# Minibinder interface review: the imqJ dioxygenase domain

The target was the Fe2OG dioxygenase domain of peptide transporter imqJ from Aspergillus flavus.

Target sequence: PAASEIRLLYYPPTTKNLFDEGLKKRAWPHTDLGIITLLFQDMVGGLEVEDRAAGKPRSFIPVKRVSPNEMIVNTSDSLQRWTNNVIRAGLHQVTAPDAAKLSNGVDMLPARCSSVFFFKA

Starting binder: GINRIRLIAQVGGKTLIIVFSKKDIKEFLSIIYKLLDLEIRKKNGKKVSDKEILSVKKRLVKNIEYISHSHFNGKYMSKKDYKKIMKNLKSL

Co-folded model of the target and the binder:
Amino acid sequence: PAASEIRLLYYPPTTKNLFDEGLKKRAWPHTDLGIITLLFQDMVGGLEVEDRAAGKPRSFIPVKRVSPNEMIVNTSDSLQRWTNNVIRAGLHQVTAPDAAKLSNGVDMLPARCSSVFFFKA
Amino acid sequence: GINRIRLIAQVGGKTLIIVFSKKDIKEFLSIIYKLLDLEIRKKNGKKVSDKEILSVKKRLVKNIEYISHSHFNGKYMSKKDYKKIMKNLKSL
Repeated sequence: PAASEIRLLYYPPTTKNLFDEGLKKRAWPHTDLGIITLLFQDMVGGLEVEDRAAGKPRSFIPVKRVSPNEMIVNTSDSLQRWTNNVIRAGLHQVTAPDAAKLSNGVDMLPARCSSVFFFKA
Repeated sequence: GINRIRLIAQVGGKTLIIVFSKKDIKEFLSIIYKLLDLEIRKKNGKKVSDKEILSVKKRLVKNIEYISHSHFNGKYMSKKDYKKIMKNLKSL
């Protein structure tokens, strides 16, 4: 594919407090440009997708991890255009994992790794 | 290998997290590859006929209808949400 891309992403360990205050995220809310994105993530967590049914813009729910061998397919901007907005590009973000949000004994978020395949022209 | 494939999609204002079987993902990816081909041809200045576009859109509608029906039958989707998705697919 002409502009398709593979990215290997590393988010280093970082302090938890700014995430708790909403002042820092590993990836701020965005949609991807292509048709779909294939995502392989580690077990750390933090990926969230917009829940448009919540009645508020920018309401996010966690994408629950099942196994490290799982592939997630997210729909992207070009597919939204081809489908005349019937299938929407998935607004998503990466923030603190739920387990880290509940832990009071550790002030650091662990590193997060992912592999991403963007299917785009 | 890959043990499980999940699609995250928003149709009719609902965020869907769909677990593909190996069989179901094959048709979905085939449609995606065709859309990618159409987009590359347009980017390169080549013609893409209306008939070809309509054909791919009809395949996508059928694929999403099948997946949605499967999830409704499996209790992963409410009747209200299923009907909304089916209504929105008609506009595609």

No binding was measured; all structures and effects described here came from a structure prediction model.

## The first helix and its flanking contacts

The first variant applied Thr15→Asn, Leu36→Ile and Ile40→Lys to the starting binder, the initial template. Thr15, on the second strand, hydrogen-bonded to the backbone of target Glu50. On the first helix, Leu36 touched target Pro1, Ile35 and Phe119 through Ala121, and Ile40 met both ends of the target chain. What these edits produced was essentially unaltered predicted binding, so the template stayed. Ile36 kept most of leucine's contacts while Asn15 and Lys40 only grazed the target, suggesting that the lost contacts were dispensable here.

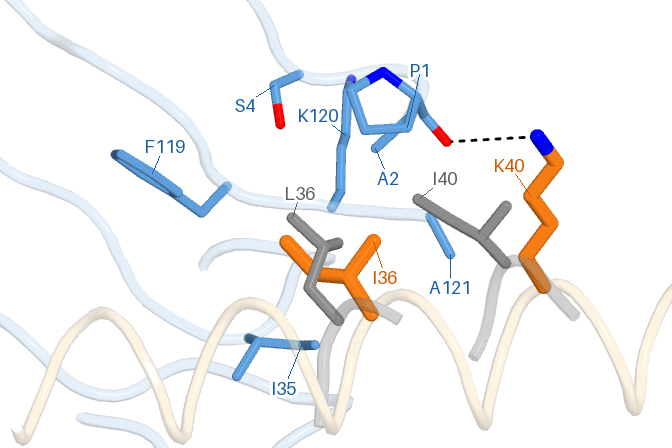
Leu36→Ile and Ile40→Lys beside target Pro1, Ile35, Phe119 and Ala121, with old side chains gray, new ones orange and target residues blue. Only one of the repeated predictions is pictured each time, with dashes for its possible hydrogen bonds; the description keeps to bonds found in a majority of the models.

Leu7→Val, Leu36→Lys and Leu60→Phe changed leucines that rested, respectively, on target Val73, the Ile35 and Phe119 patch, and Ile87. With these edits, the modelled complex seemed more loosely bound. No reliable pose emerged. Placing a charge against a nonpolar patch was a plausible cost, but the three edits could not be separated.

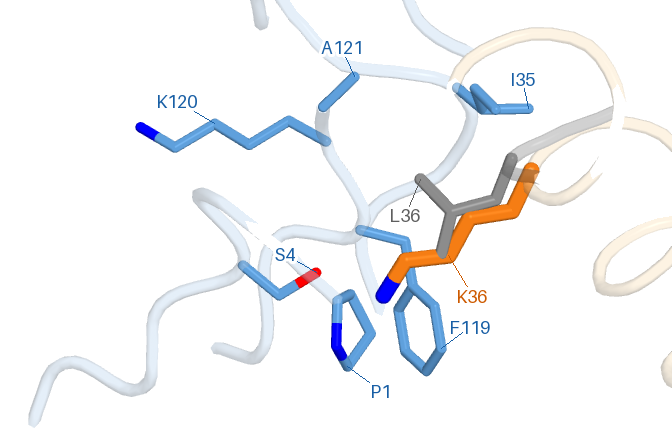
Leu36→Lys, laid onto the template's pose, near target Ile35, Phe119 and Lys120.

Ile2→Tyr altered a loop residue lying against target Phe40 and Met71, and Thr15→His replaced the threonine bonded to target Glu50. Predicted binding showed a large loss relative to the template. The binder could not be placed with confidence, so crowding by either ring remained a conjecture.

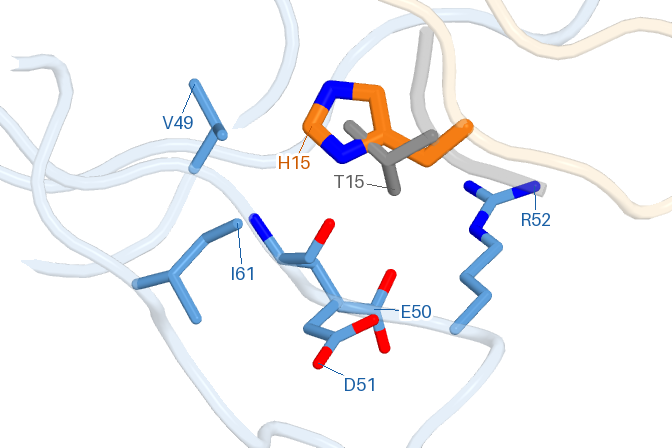
Thr15→His near target Glu50, Asp51, Arg52 and Ile61.

Ile32→Val and Leu38→Phe both lay on the first helix, where Ile32 touched target Ile35, Ile36 and Leu79, and Leu38 touched target Trp82. With this pair, the binder was expected to bind more avidly, and the variant became the template. Val32 traded target Leu79 for Phe119, and Phe38 stayed on the tryptophan. A smaller side chain may have let the helix settle, or aromatic packing may have helped; neither edit was tested alone.

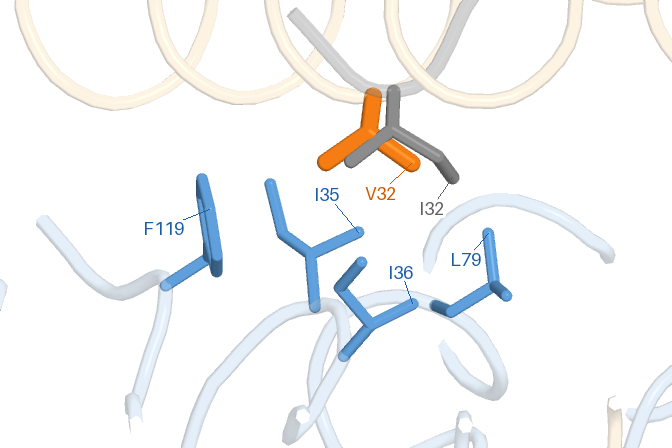
Ile32→Val among target Ile35, Ile36, Leu79 and Phe119.

## The binder's ends, loops and helical face

Phe20→Arg changed a loop residue with no consistent target contact, and Leu92→Phe changed the last residue, which lay on target Thr83 and Val86. What they produced in the model was much weaker binding. Phe92 moved to target Trp82 and Thr83, Arg20 found no lasting partner, and binder Phe28 and Leu35 lost contacts. Arginine may have disturbed the binder's own packing, though the terminal ring could also have been responsible.

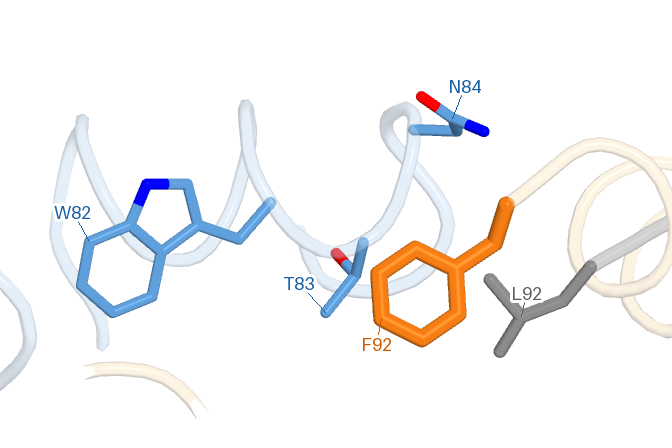
Leu92→Phe near target Trp82, Thr83 and Asn84, with the old binder laid onto the new pose.

Gly1→Gln and Ile5→Val involved a backbone hydrogen bond to target Asn69 and first-strand packing on target Met71, respectively. With both, the modelled complex seemed about as tightly bound, and neither was kept. Gln1 only brushed Asn69, but Val5 still reached Met71, as might be expected of another β-branched residue suited to a strand.

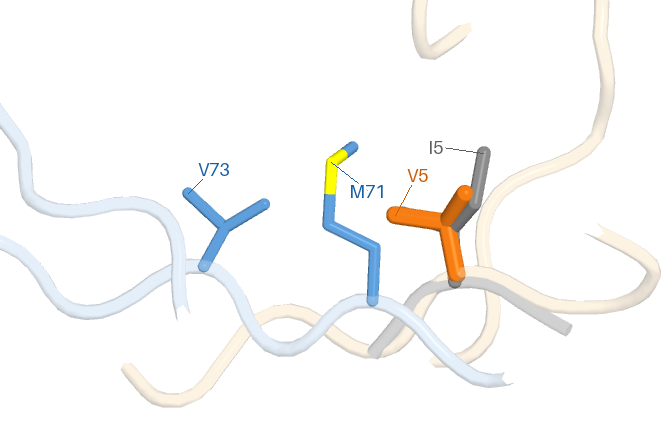
Ile5→Val beside target Met71 and Val73.

Gly12→Lys came with Leu36→Ala. The loop glycine shared a backbone hydrogen bond with target Val86, and Leu36 now touched target Ile35, Lys120 and Ala121. When binding was computed, the result was a large loss against the template. Lys12 preserved the backbone bond, whereas Ala36 reached only target Pro1. Lost hydrophobic bulk was the likelier cause, although giving up glycine's flexibility could have contributed.

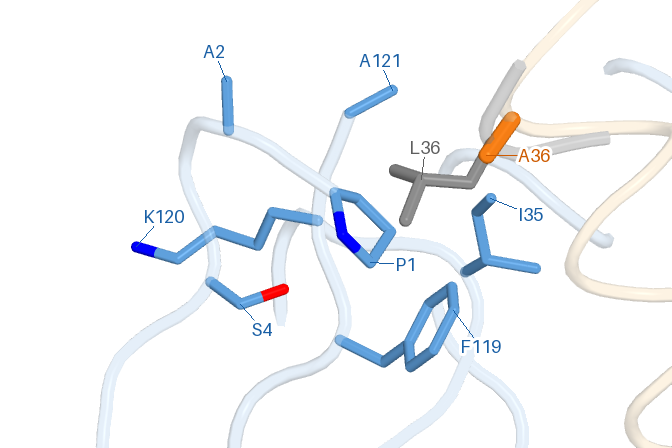
Leu36→Ala near target Pro1, Ile35, Lys120 and Ala121.

Lys42→Phe replaced a first-helix residue that skimmed target Trp82, and Leu60→Tyr a second-helix residue resting on target Ile87. With these edits, the binder was predicted to bind far less avidly. There was no dependable pose to inspect. Both variants with an aromatic residue at binder position 60 had fared poorly, hinting at limited room, though both carried other edits.

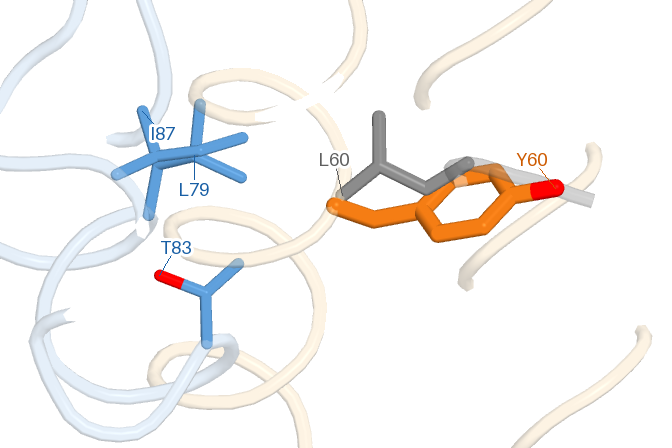
Leu60→Tyr, laid onto the template's pose, near target Leu79, Thr83 and Ile87.

## The strands near target Arg52

Gln10→Trp was paired with Lys43→Phe. On the first strand, Gln10 hydrogen-bonded to target Arg52 and the backbones of target Glu50 and Arg88; Lys43 bonded to the backbone of target Ala121. What the pair produced was much weaker predicted binding. Trp10 lay against both arginines without those bonds, Phe43 disengaged, and the pose shifted. Losing polar anchors at two separate sites probably contributed.

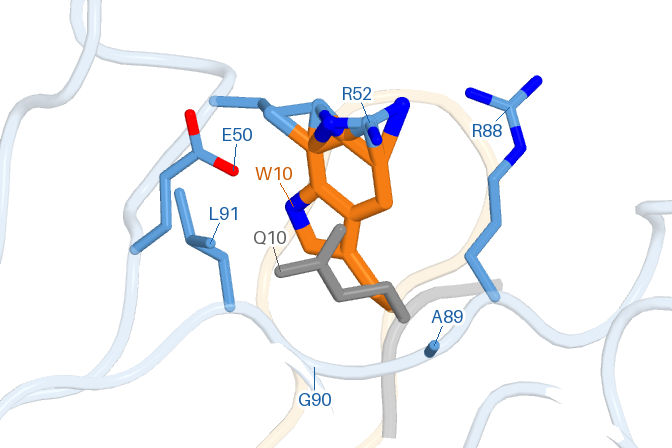
Gln10→Trp among target Glu50, Arg52 and Arg88.

Ile5→Val and Thr15→Asn revisited the contacts with target Met71 and Glu50. With them, the modelled complex seemed more loosely bound. Val5 held its contact and Asn15 bonded to target Asp51 and Arg52, but the pose moved and binder Val32 left target Ile35 and Ile36. Each edit had appeared in a neutral variant, so the cost seemed to depend on context, perhaps through the displaced helix.

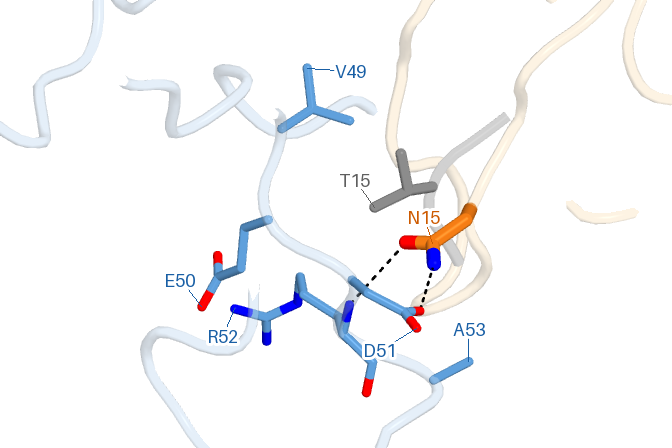
Thr15→Asn beside target Glu50, Asp51 and Arg52.

Gln10→Asp changed the glutamine lying against target Arg52 and Arg88, and Met77→Ile a loop residue with no stable target contact. Computed binding showed a gain over the template, and both edits were carried forward. Asp10 formed a salt bridge with Arg52 and kept the backbone bond to Arg88, while Ile77 still had no regular partner. An acid plausibly suited these arginines, although an indirect effect of Ile77 was not excluded.

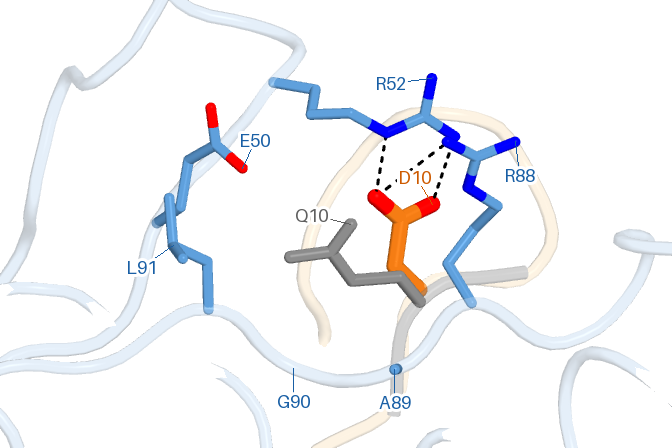
Gln10→Asp among target Glu50, Arg52 and Arg88.

Asp10→Gln replaced that bridging acid, alongside Glu39→Asp on the first helix. Glu39 had touched target Ile35 and hydrogen-bonded to target Ser78 and Trp82. With these edits, the binder was expected to bind much less avidly. Gln10 recovered its earlier bonds; Asp39 kept the hydrogen bonds and bridged to target Arg81, but lost glutamate's packing. The shorter reach at 39, the missing charge at 10, or both could have explained the drop.

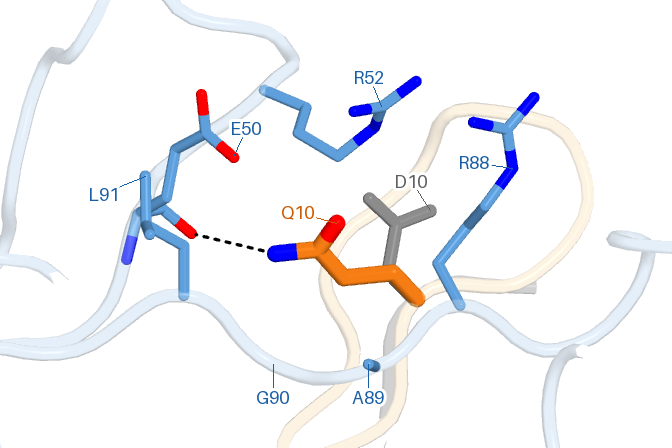
Asp10→Gln beside target Glu50, Arg52 and Arg88.

Asp10→Gln, again replacing the partner of target Arg52, was next combined with Glu65→Ala and Ser68→Ile, at second-helix positions lacking steady contacts. What this combination produced was tighter predicted binding, and it became the template. The pose shifted: Ile68 settled on target Ile87, which Ala65 just reached, and Gln10 lay against target Arg52, Arg88 and Gly90. Since the preceding variant also carried Gln10, the more hydrophobic helix face was a likelier source of the gain.

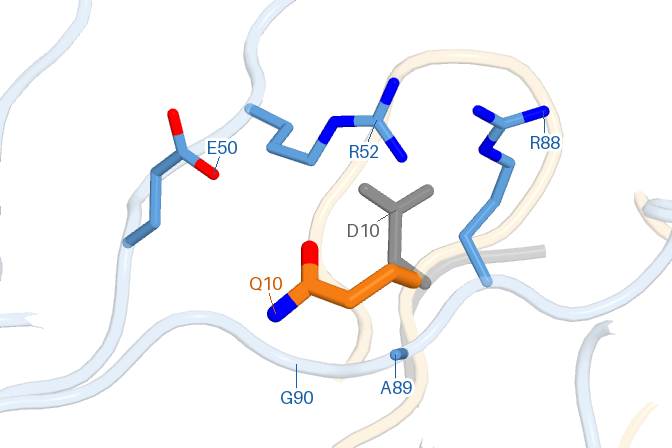
Asp10→Gln with target Arg52, Arg88 and Gly90.

## The rim around target Trp82 and Ala53

Leu36→Ile, Glu39→Gln and Asn88→Arg followed. In the new pose, Leu36 touched target Phe117 and Phe119, Glu39 engaged target Ala3 and Ser4, and Asn88, on the third helix, bonded to the backbones of target Arg81 and Trp82. With all three, the modelled complex seemed about as tightly bound, and the template stood. Ile36 retained Phe119, Gln39 retained Ser4, and Arg88 exchanged the Trp82 bond for packing, which apparently preserved enough at each site.

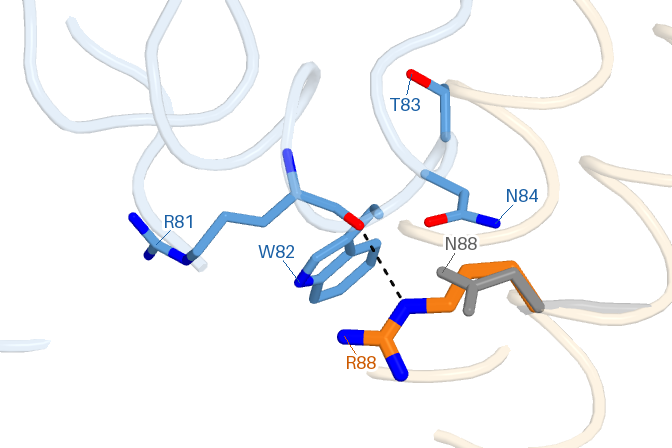
Asn88→Arg near target Arg81, Trp82 and Asn84.

Gly13→Glu and Ile17→Arg changed a loop residue that grazed target Arg52 and Ala53 and a second-strand residue that grazed target Ile61. When binding was computed, the result was rough parity with the template, which was retained. Glu13 formed a salt bridge with Arg52, and Arg17 leaned on Ile61. Water competes for exposed charges, which may explain why the bridge brought no clear benefit.

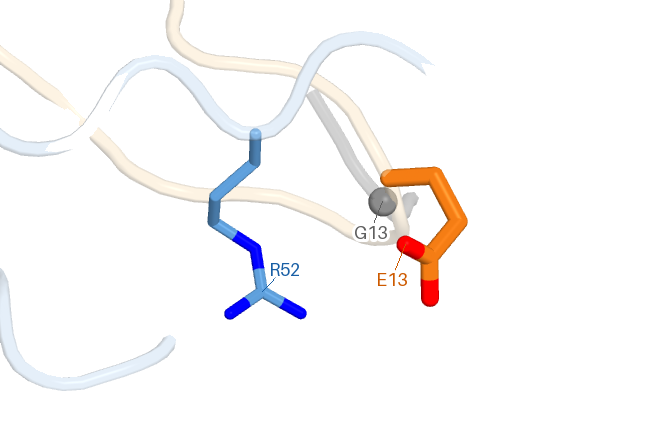
Gly13→Glu beside target Arg52.

## The paired strand and the patch at target Ile87

Arg4→Tyr replaced a first-strand residue salt-bridged to target Glu70, and Gln10→Met one lying against target Arg52, Arg88 and Gly90. With these edits, the binder was predicted to bind much as before, and neither was adopted. Tyr4 covered target Val66, Ser67 and Glu70, and Met10 stayed on the arginines. Both kept their backbone hydrogen bonds, which may have mattered more than side-chain polarity in this pose.

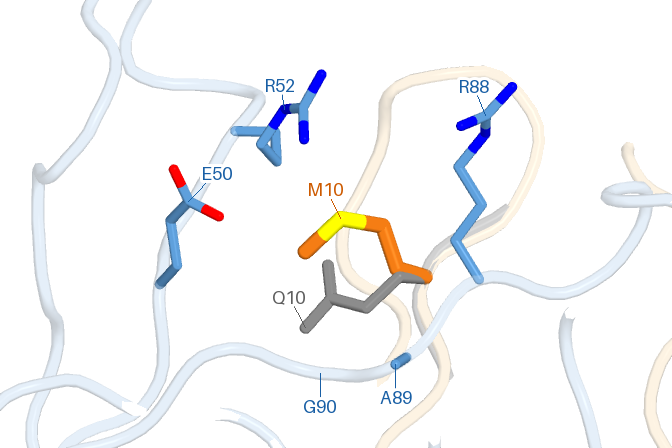
Gln10→Met among target Arg52, Arg88 and Gly90.

Ala9→Val enlarged a strand residue that scarcely reached target Thr75, while Ile77→Met changed one now resting on target Val86 and Ile87. What they produced was practically unaltered predicted binding, leaving the template in place. Val9 remained marginal and Met77 covered the same pair, suggesting that either nonpolar side chain served there.

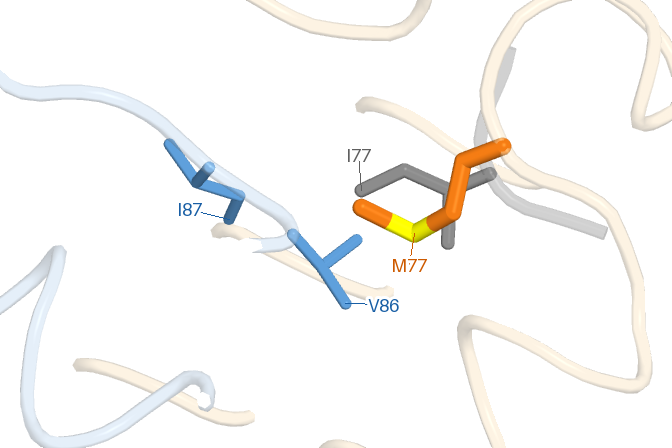
Ile77→Met against target Val86 and Ile87.

Arg4→Leu, Ile8→Leu and Lys57→Gln were tested together. Arg4 bridged to target Glu70, Ile8 sat among target Val49, Val63 and Ile72, and second-helix Lys57 touched target Ile35 and Trp82 while bonding to the target backbone at Lys120 and Ala121. The modelled complex seemed about as tightly bound, so the template was unchanged. The salt bridge and the Ala121 bond disappeared, but Leu8 filled the same site and reached target Asn74. Intact strand pairing and largely conserved packing probably sufficed.

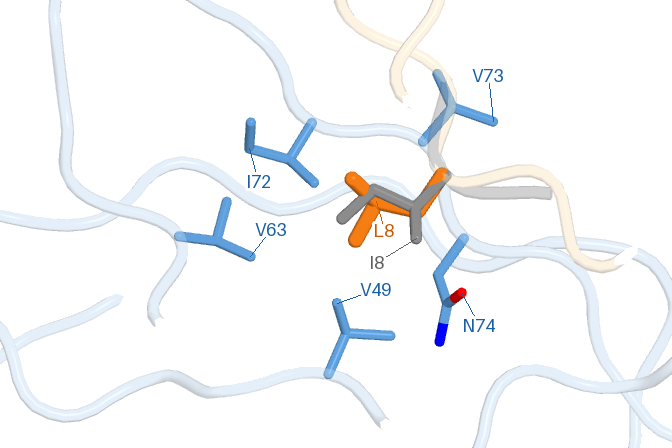
Ile8→Leu among target Val49, Val63, Ile72 and Asn74.

Arg6→Lys, Gln10→Asp and Leu36→Ile changed, respectively, a salt-bridge partner of target Glu70, the neighbor of target Arg52 and Arg88, and the contact with target Phe117 and Phe119. Computed binding was about level with the template, and the edits were not kept. Lys6 and Ile36 preserved those contacts. Asp10 regained its bridge to Arg52 but sat near target Glu50, whose like charge may have offset the benefit.

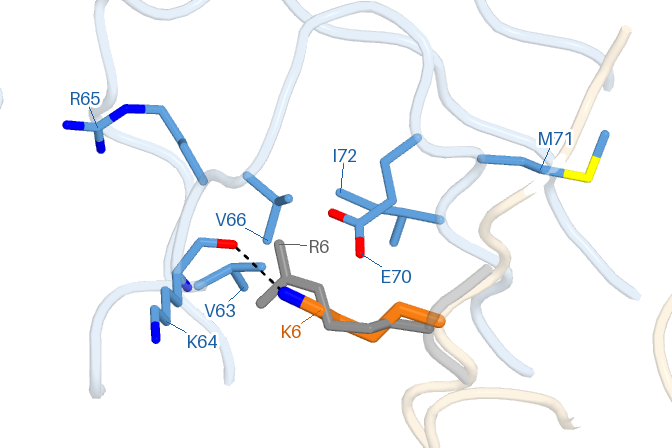
Arg6→Lys near target Lys64, Glu70 and Ile72.

## The whole interface

The best design carried Ile32→Val, Leu38→Phe, Glu65→Ala, Ser68→Ile and Met77→Ile, with position 10 back at glutamine. Its predicted binding was far better than that of the start, and its interface was modelled with confidence.

Final binder: GINRIRLIAQVGGKTLIIVFSKKDIKEFLSIVYKLLDFEIRKKNGKKVSDKEILSVKKRLVKNIAYIIHSHFNGKYISKKDYKKIMKNLKSL

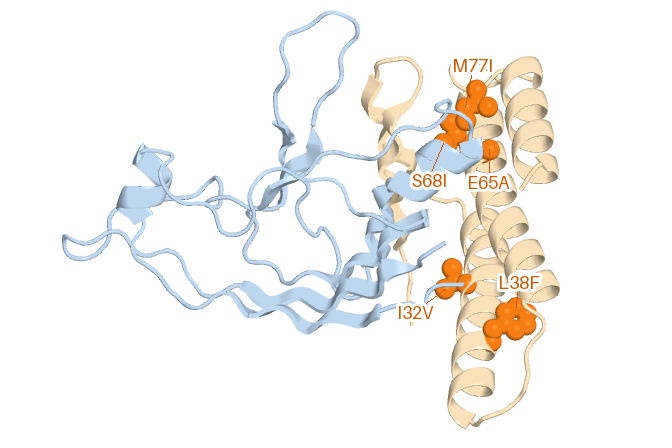
The final complex, with the target pale blue, the binder pale orange and side chains that differ from the start as orange spheres.

The predictions favored a binder whose residues 3 to 8 paired through the backbone with target Asn69, Met71 and Val73, with nonpolar side chains at 2, 5, 7 and 8. Arginine or lysine at 6 suited target Glu70, while position 4 was permissive. At 10, glutamine, aspartate and methionine all fitted against target Arg52 and Arg88, and the value of a charge appeared to depend on the pose.

They also favored hydrophobic helix faces: binder Val32 and leucine or isoleucine at 36 against target Phe119, Leu60 against target Ile36, and Ile68 with isoleucine or methionine at 77 against target Ile87. Binder Leu54, Val61, Leu89 and Leu92 covered target Trp82.

The choices to avoid were inferred only from combined edits. Chief among them were alanine or lysine at 36, aspartate at 39, arginine at 20, and aromatic rings at 2, 10, 15, 42, 43, 60 or 92, each of which accompanied weaker predicted binding.